The target was a DUF5666 domain-containing protein from unclassified Rhodobacterales.

Target sequence: MRRIPLAITALALLASACAAPEPVVVSSETTAQMRGVIEIIDPVTRQVVVRGEDGRAVTVTLPPEARNFDQLKPGDRVAAIYAESVAARMATPDDRRETVIGTAAGRAPVGAAPGAAAGMALTSVVTWVGYDSATMIATFTGPTGLTHSVAVPAEMRAFAAARRPGDLVAIDYSEAMAIGVEKIGG

Starting minibinder sequence: MKYLFYLIIMGRIQIFKNATKEEAKELLKMTRKIIKYEDEGDAKKYEKQMKKKAKFVNKLQKKQ

A model of the two together, with the target as the first chain:
Amino acid sequence: MRRIPLAITALALLASACAAPEPVVVSSETTAQMRGVIEIIDPVTRQVVVRGEDGRAVTVTLPPEARNFDQLKPGDRVAAIYAESVAARMATPDDRRETVIGTAAGRAPVGAAPGAAAGMALTSVVTWVGYDSATMIATFTGPTGLTHSVAVPAEMRAFAAARRPGDLVAIDYSEAMAIGVEKIGG
Amino acid sequence: MKYLFYLIIMGRIQIFKNATKEEAKELLKMTRKIIKYEDEGDAKKYEKQMKKKAKFVNKLQKKQ
């Protein structure tokens, strides 16, 4: 895989006295902290279902860089921190068509001891298919020819509604997480 | 790495849901199918399953 540092995405607020030209970057960010008990682990998908004391279930996918996956089991009490960002803009001719992925692994304080931490960042250009305003689901074709359907966050819905079939859209996605087992009594 | 990239981007994880254990199992099954169809290169089944998962997530969000 070709590794390229994440490009500094230039946020171009087009401040014109006469006209508002091309739209700028739209984005949505999600952060979460959770504590709970592991209810289900799927070793094929590396998904972990955590049930909090408030009854909420959170499904988290641990990337390969999170080295502690094999240590987790149903019934474990865990703490996790999660952050995710997605940004979209119209692609320019200078945007590379190849998907670029960067990954990182490390340790972070979470739970009773430092937990495993992992991060991932991705840049890709997709071809727009459409947006269904009744369901808030966008459809677009990735660089490999696969067509994807995703629920669009509220912050990005106006951008999605303004796209036309065939538009090239640059997507920047990043996430970071840390998960660790909490000890009882010790 | 390739299948993980599309699944993470397009499958979006539900963080604050009141899903039952059975509903959580169903979400995991949908993810397995998505991975399978991506690995097989079956674009139609992949697209259909991605949309099915998105609709199921929306249903869970409206449950309460």

Every structure and binding outcome here came from prediction, and nothing was measured.

Round 1 made the substitution A43W, and the variant's engagement with the target likely faded. Binder A43, in helix 3, had only grazed target L146. With tryptophan there, the complex could not be modelled with confidence. The large indole may have lacked room at this edge of the interface. The starting design remained the parent sequence.

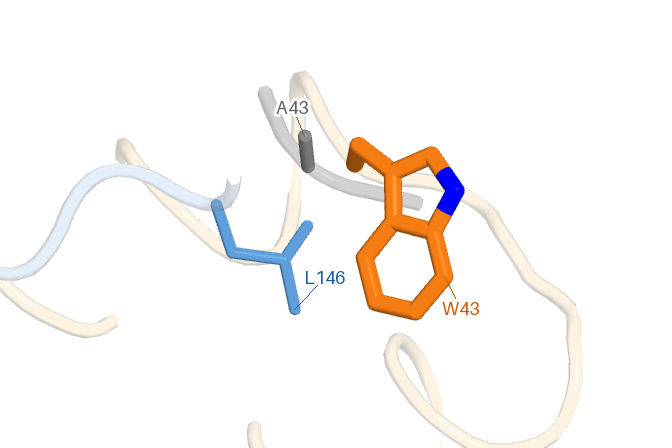
A43W beside target L146, with the old side chain in gray, the new one in orange and target residues in blue. These views use one predicted model apiece and draw its polar contacts as dashes; only those that persist from model to model count as bonds in the text.

Round 2 tried Y46N. Should the binder carry it, the prediction was that its affinity would fall. In helix 3, Y46 had rested against target L146 and H148 and hydrogen-bonded to H148. Asparagine kept none of this and merely brushed target T147, though binder M50 gained contact with target S149. The short amide probably could not replace a ring that offered both a broad face and a distant hydroxyl. Y46 stayed.

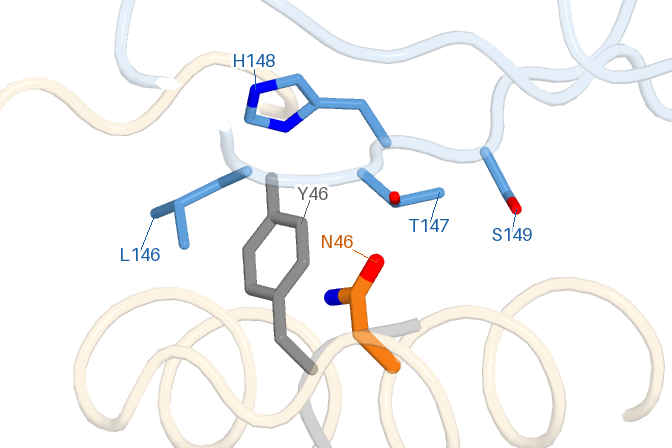
Y46N with target L146, T147, H148 and S149.

Round 3 combined K2L, K17I and Y46S, giving a variant predicted to be a much weaker binder than the parent sequence. Binder K2 had made no lasting contact, and loop residue K17 had skimmed target G55, R56 and A57. No reliable binding arrangement emerged. Losing the tyrosine ring was a plausible contributor, but the three effects could not be separated. None was kept.

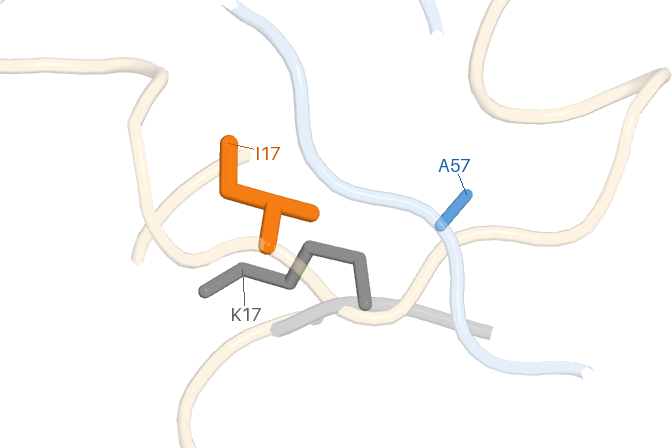
K17I near target A57.

Round 4 introduced I9L, Y46R and E47H, which presumably made the binder inferior to the parent sequence in binding the target. Binder I9, in helix 1, had lightly met target V150 and Y173, while E47 had leaned on target T147. The variant's placement was uncertain. Changing neighbors 46 and 47 may have unsettled helix 3 along target residues 146 to 148, though I9L could also have contributed. All were discarded.

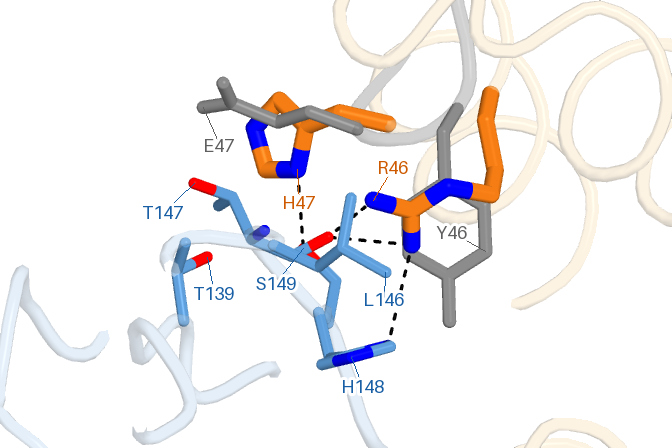
Y46R and E47H with target T139, L146, T147, H148 and S149.

Round 5 tested I8F. The thing to know was that it left the predicted interaction about where it had been. Binder I8, in helix 1, had touched target Y173. Phenylalanine kept that contact and reached target L122, while binder E47 gained a hydrogen bond to target T147. This hydrophobic patch apparently accepted a ring without rewarding it, and I8 was retained.

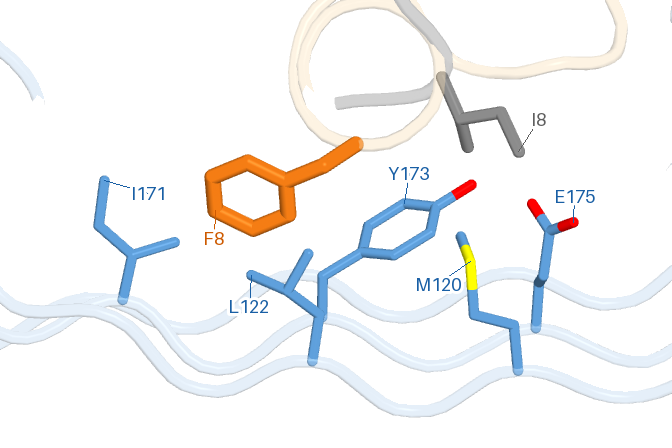
I8F among target M120, L122, I171, Y173 and E175.

Round 6 made E47D, and the variant's engagement with the target likely remained steady. Aspartate preserved the charge but, one methylene shorter, no longer held contact with target T147. Binder M50 also let go of target H148, and binder K51 of target S149. These helix 3 contacts therefore seemed to contribute little. The parent sequence was unchanged.

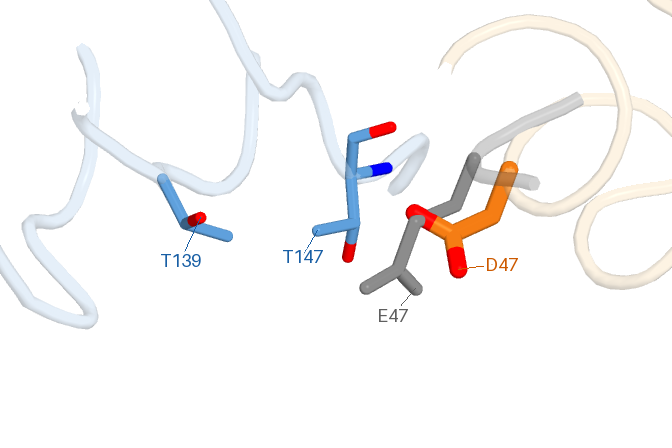
E47D near target T139 and T147.

Round 7 brought in K17W, A19Y and K21Y. With these, the binder's affinity was expected to fall. The backbone of binder A19 had hydrogen-bonded to target R51, and K21, in helix 2, had lain against target E39 and I40. The variant could not be placed reliably. Three bulky aromatics may have crowded the turn into helix 2, and K21Y also removed a positive charge near acidic E39. No single cause was isolated, and the set was dropped.

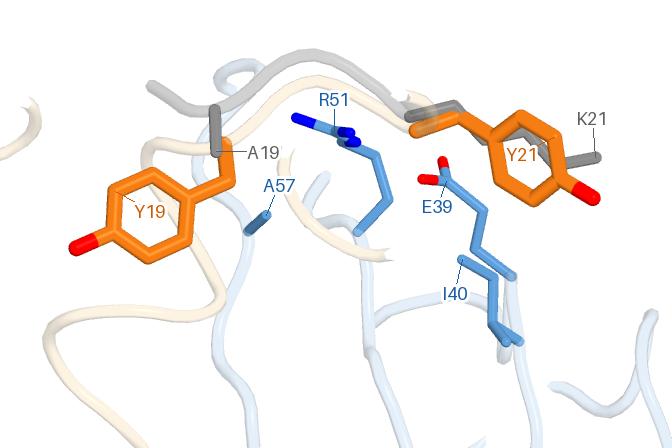
K21Y and A19Y, with the variant laid onto the earlier design's pose, near target E39, I40, R51 and A57.

Round 8 combined R12I, A24N and E47K, and this variant was computed to be a far weaker binder than the parent sequence. Binder loop residue R12 had just reached target E84, and A24, in helix 2, had sat against target V49. The prediction settled on no trustworthy complex. Removing a positive charge near a glutamate, putting an amide against a valine and reversing the charge beside target T147 were all possible costs. None was carried forward.

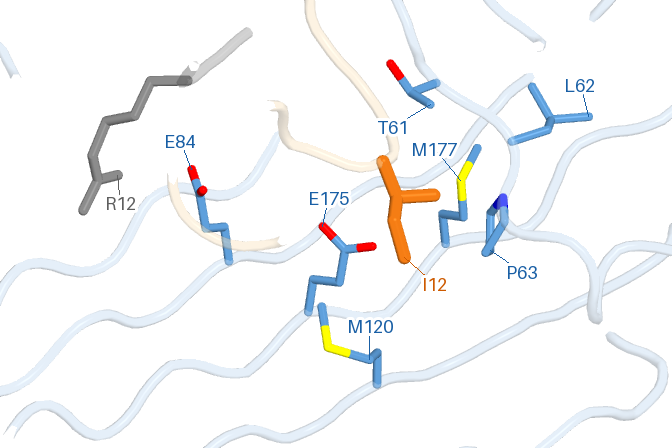
R12I, with the variant laid onto the earlier design's pose, near target T61, P63, E84 and E175.

Round 9 tried Y46I alone. In terms of binding the target, it presumably left the binder inferior to the parent sequence. The tyrosine's contacts with target L146 and H148 gave way to an uncertain placement of the binder. Neither polar asparagine nor hydrophobic isoleucine had stood in for it, suggesting that the site needed the ring's reach, its hydrogen bond or both. Y46 again stayed.

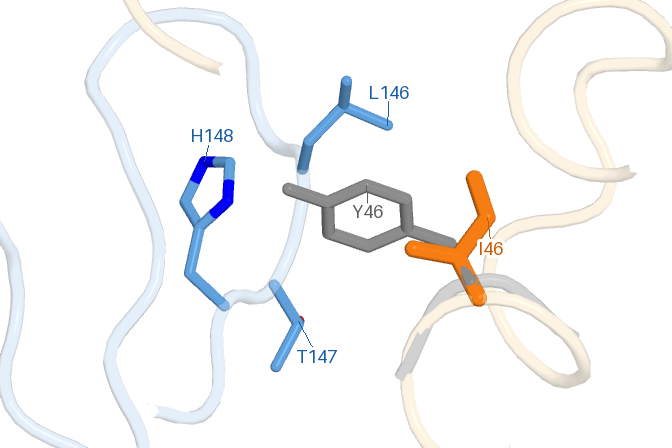
Y46I with target L146, T147 and H148.

Round 10 tested I35Q, and the main finding was that it left the modelled interaction essentially alone. In helix 2, glutamine touched target T45 just as isoleucine had, although binder K51 lost contact with target S149. Threonine has both a methyl and a hydroxyl, which may explain why either kind of neighbor was tolerated. I35 was kept.

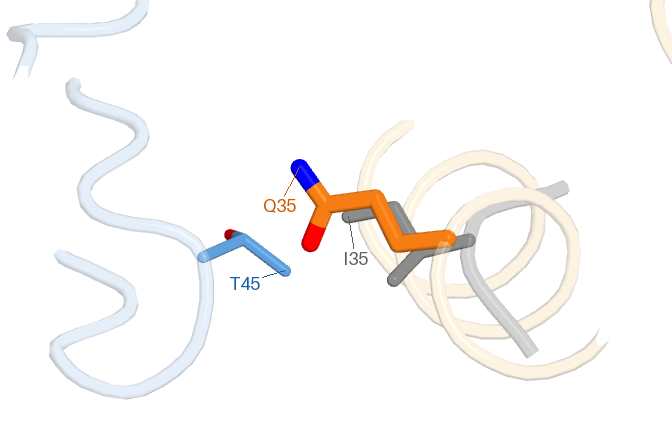
I35Q against target T45.

Round 11 made Y6F, M10Q and A24I, and the variant's engagement with the target likely intensified greatly. Binder positions 6 and 10, in helix 1, had no persistent target contact before or after. Where A24 had met only target V49, isoleucine spanned target I40, V49, A57 and T59. Binder F16 also came against target T59, while binder K25, L28 and T31 lost touch with target I40, V49 and Q47, respectively.

A branched hydrocarbon plausibly filled a largely nonpolar space that alanine had left open. Still, A24I was never tested alone, and the helix 1 changes might have helped indirectly. All three substitutions entered the new parent sequence.

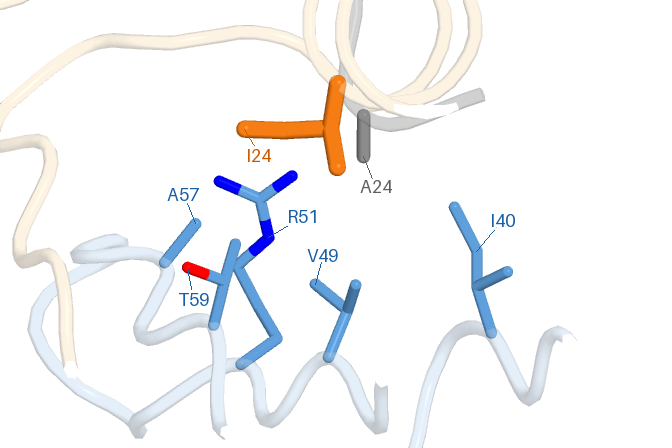
A24I with target I40, V49, R51, A57 and T59.

Round 12 introduced I8V, Q10D and I15F. Should the binder carry these, its affinity was predicted to fall sharply. Binder I8 now only skimmed target I171, whereas valine met target M120, L122 and Y173. In the binder's strand, F15 kept the isoleucine's contact with target V58 and added target A32. Position 10 stayed clear of the target. The broader contacts did not explain the decline, and the set was rejected.

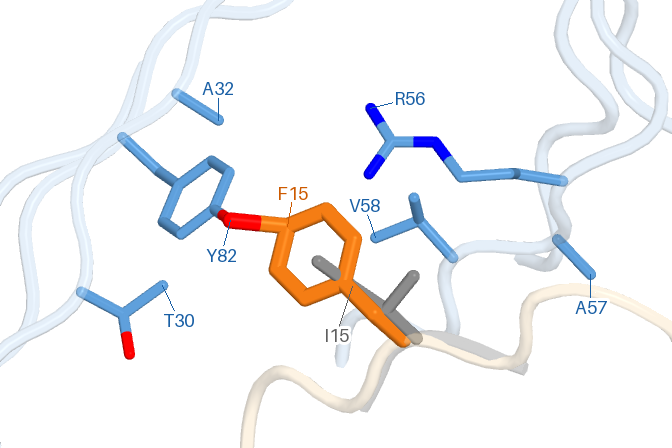
I15F among target T30, A32, R56, A57, V58 and Y82.

Round 13 tested F16L, which yielded a much weaker predicted binder than the parent sequence. F16, in the binder's strand, had formed a backbone hydrogen bond with target A57 and lain against target T59. Leucine only grazed target G55, R56 and A57, and binder I24 lost T59 too. Since leucine has the same backbone groups, the ring probably helped hold the strand where it could pair with the target. F16 was retained.

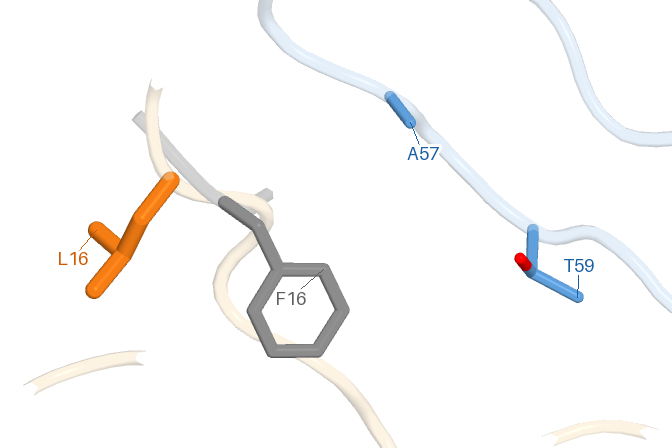
F16L beside target A57 and T59.

Round 14 combined Y3G, F5S and F6H, which presumably left the binder on par with the parent sequence in binding. In helix 1, Y3 had touched target P64 and F5 had touched target H148. Their small replacements made only glancing contacts, and position 6 stayed off the target. Binder L4 gained target S124 and binder I8 gained target H148 and V150, while binder I9 lost V150 and binder R12 lost target P63. The helix seemed able to resettle and compensate. The substitutions were not adopted.

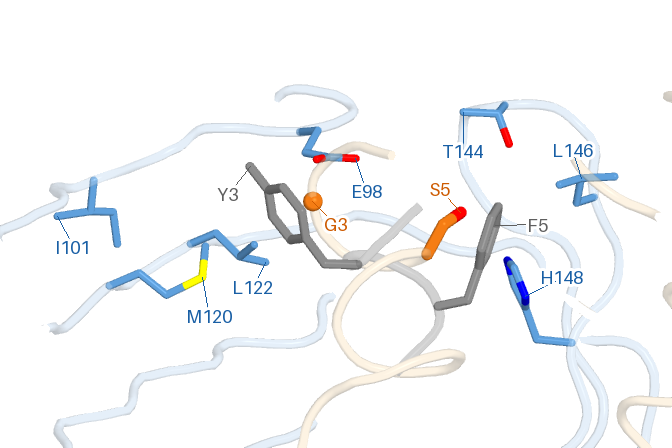
F5S and Y3G near target E98, L122, T144 and H148.

Round 15 tried Y3F. The point to note was that it made no real difference to the predicted interaction. Lacking the hydroxyl, the ring no longer stayed against target P64, while binder I15 picked up target R56. As in the previous round, the P64 contact appeared dispensable. The parent sequence kept Y3.

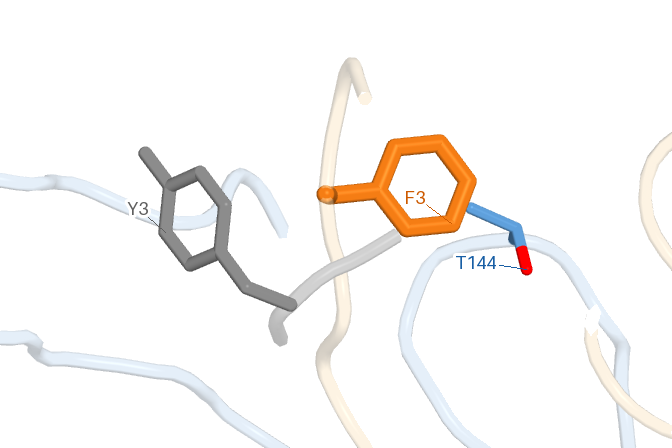
Y3F, with the old binder laid onto the new pose, near target T144.

Round 16 made L28I, and the variant's engagement with the target likely held steady. In helix 2, L28 had contacted target I40 and Q47. Isoleucine kept I40 and traded Q47 for target D42, and binder F5 gained target S124. Either isomer apparently covered I40 adequately, so L28 stayed.

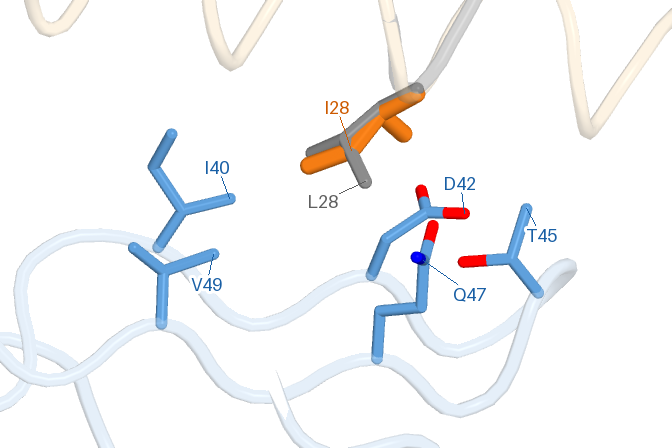
L28I with target I40, D42, T45, Q47 and V49.

Round 17 tested I13V. With valine in place, the binder's affinity was expected to rise. In the binder's strand, I13 had touched target V60 and Y82, and valine kept only Y82. Binder F5 gained target S124 and binder N58 gained target A151, while binder R12 lost target E175 and binder I24 lost target T59. A smaller side chain that still favors a strand may have seated more easily, though these mixed contact changes did not settle the reason. I13V joined the parent sequence.

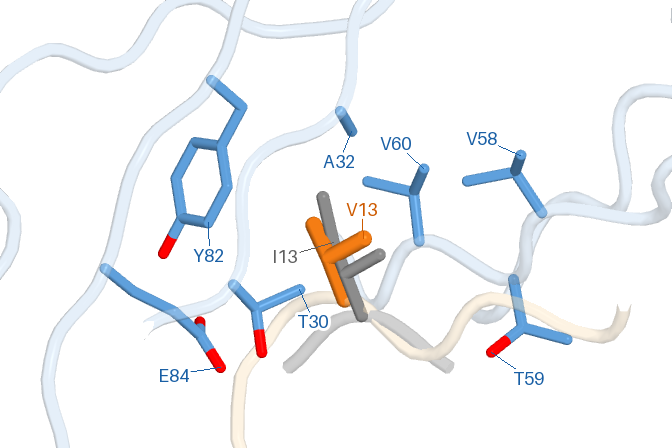
I13V near target V58, T59, V60, Y82 and E84.

Round 18 combined I15Q, K17P and Q61Y, and the variant was modelled as a far weaker binder than the parent sequence. Binder I15 had lain against target T30, R56 and V58. Glutamine kept V58 and hydrogen-bonded to R56 but lost T30. P17 brushed target G55 and R56 as lysine had, and binder position 61, in helix 3, stayed away from the target.

Elsewhere, binder L7 swapped target Y173 for T61, binder Y3 and I8 lost target P63 and I171, and binder R12 and I24 regained target E175 and T59. Polarity at position 15 or a rigid proline just after the strand could have been costly, but neither was isolated. All three substitutions were dropped.

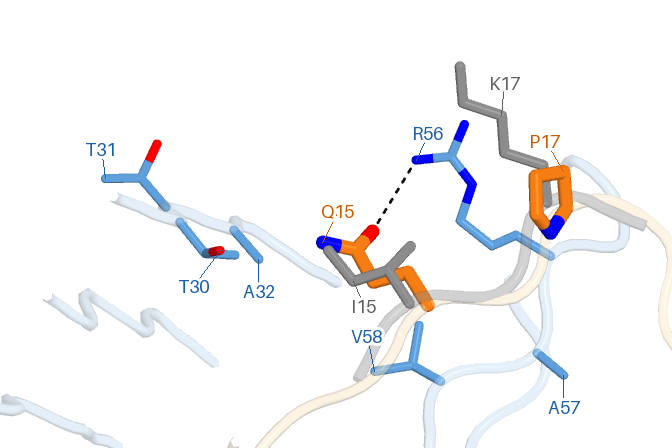
I15Q and K17P with target T30, R56, A57 and V58.

The best design overall came from round 17 and carried Y6F, M10Q, I13V and A24I. It was predicted to bind far better than the start, with a confidently modelled interface.

Final sequence: MKYLFFLIIQGRVQIFKNATKEEIKELLKMTRKIIKYEDEGDAKKYEKQMKKKAKFVNKLQKKQ

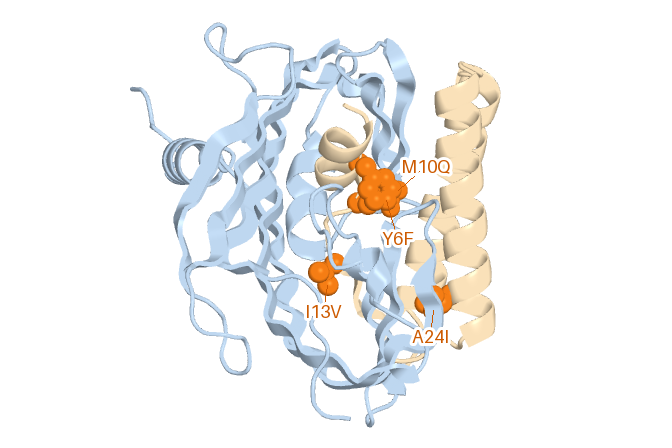
The whole final complex, with the target in pale blue, the binder in pale orange and the side chains that differ from the start as orange spheres.

The predictions favored a binder that paired a short strand with the target and flanked it with well-fitted side chains. In the final model, the backbones of binder R12, Q14 and F16 hydrogen-bonded to target T61, T59 and A57. Position 16 preferred phenylalanine to leucine, and position 13 preferred valine to isoleucine beside target Y82. The largest gain included isoleucine at binder position 24, against target I40, V49 and A57, and helix 3 did best with tyrosine at position 46, against target L146 and H148. Salt bridges from binder R12 and R32 to target E175 and D42 were also present, though never tested alone.

Binder positions 8, 28, 35 and 47 each tolerated an alternative, as did the start of helix 1, without predicted gain. The predictions argued against replacing F16 or Y46 and against tryptophan at position 43. Less certainly, since the evidence came from combined substitutions, they disfavored a polar residue at position 24, replacing I15, and bulky aromatics or proline around the turn after the strand.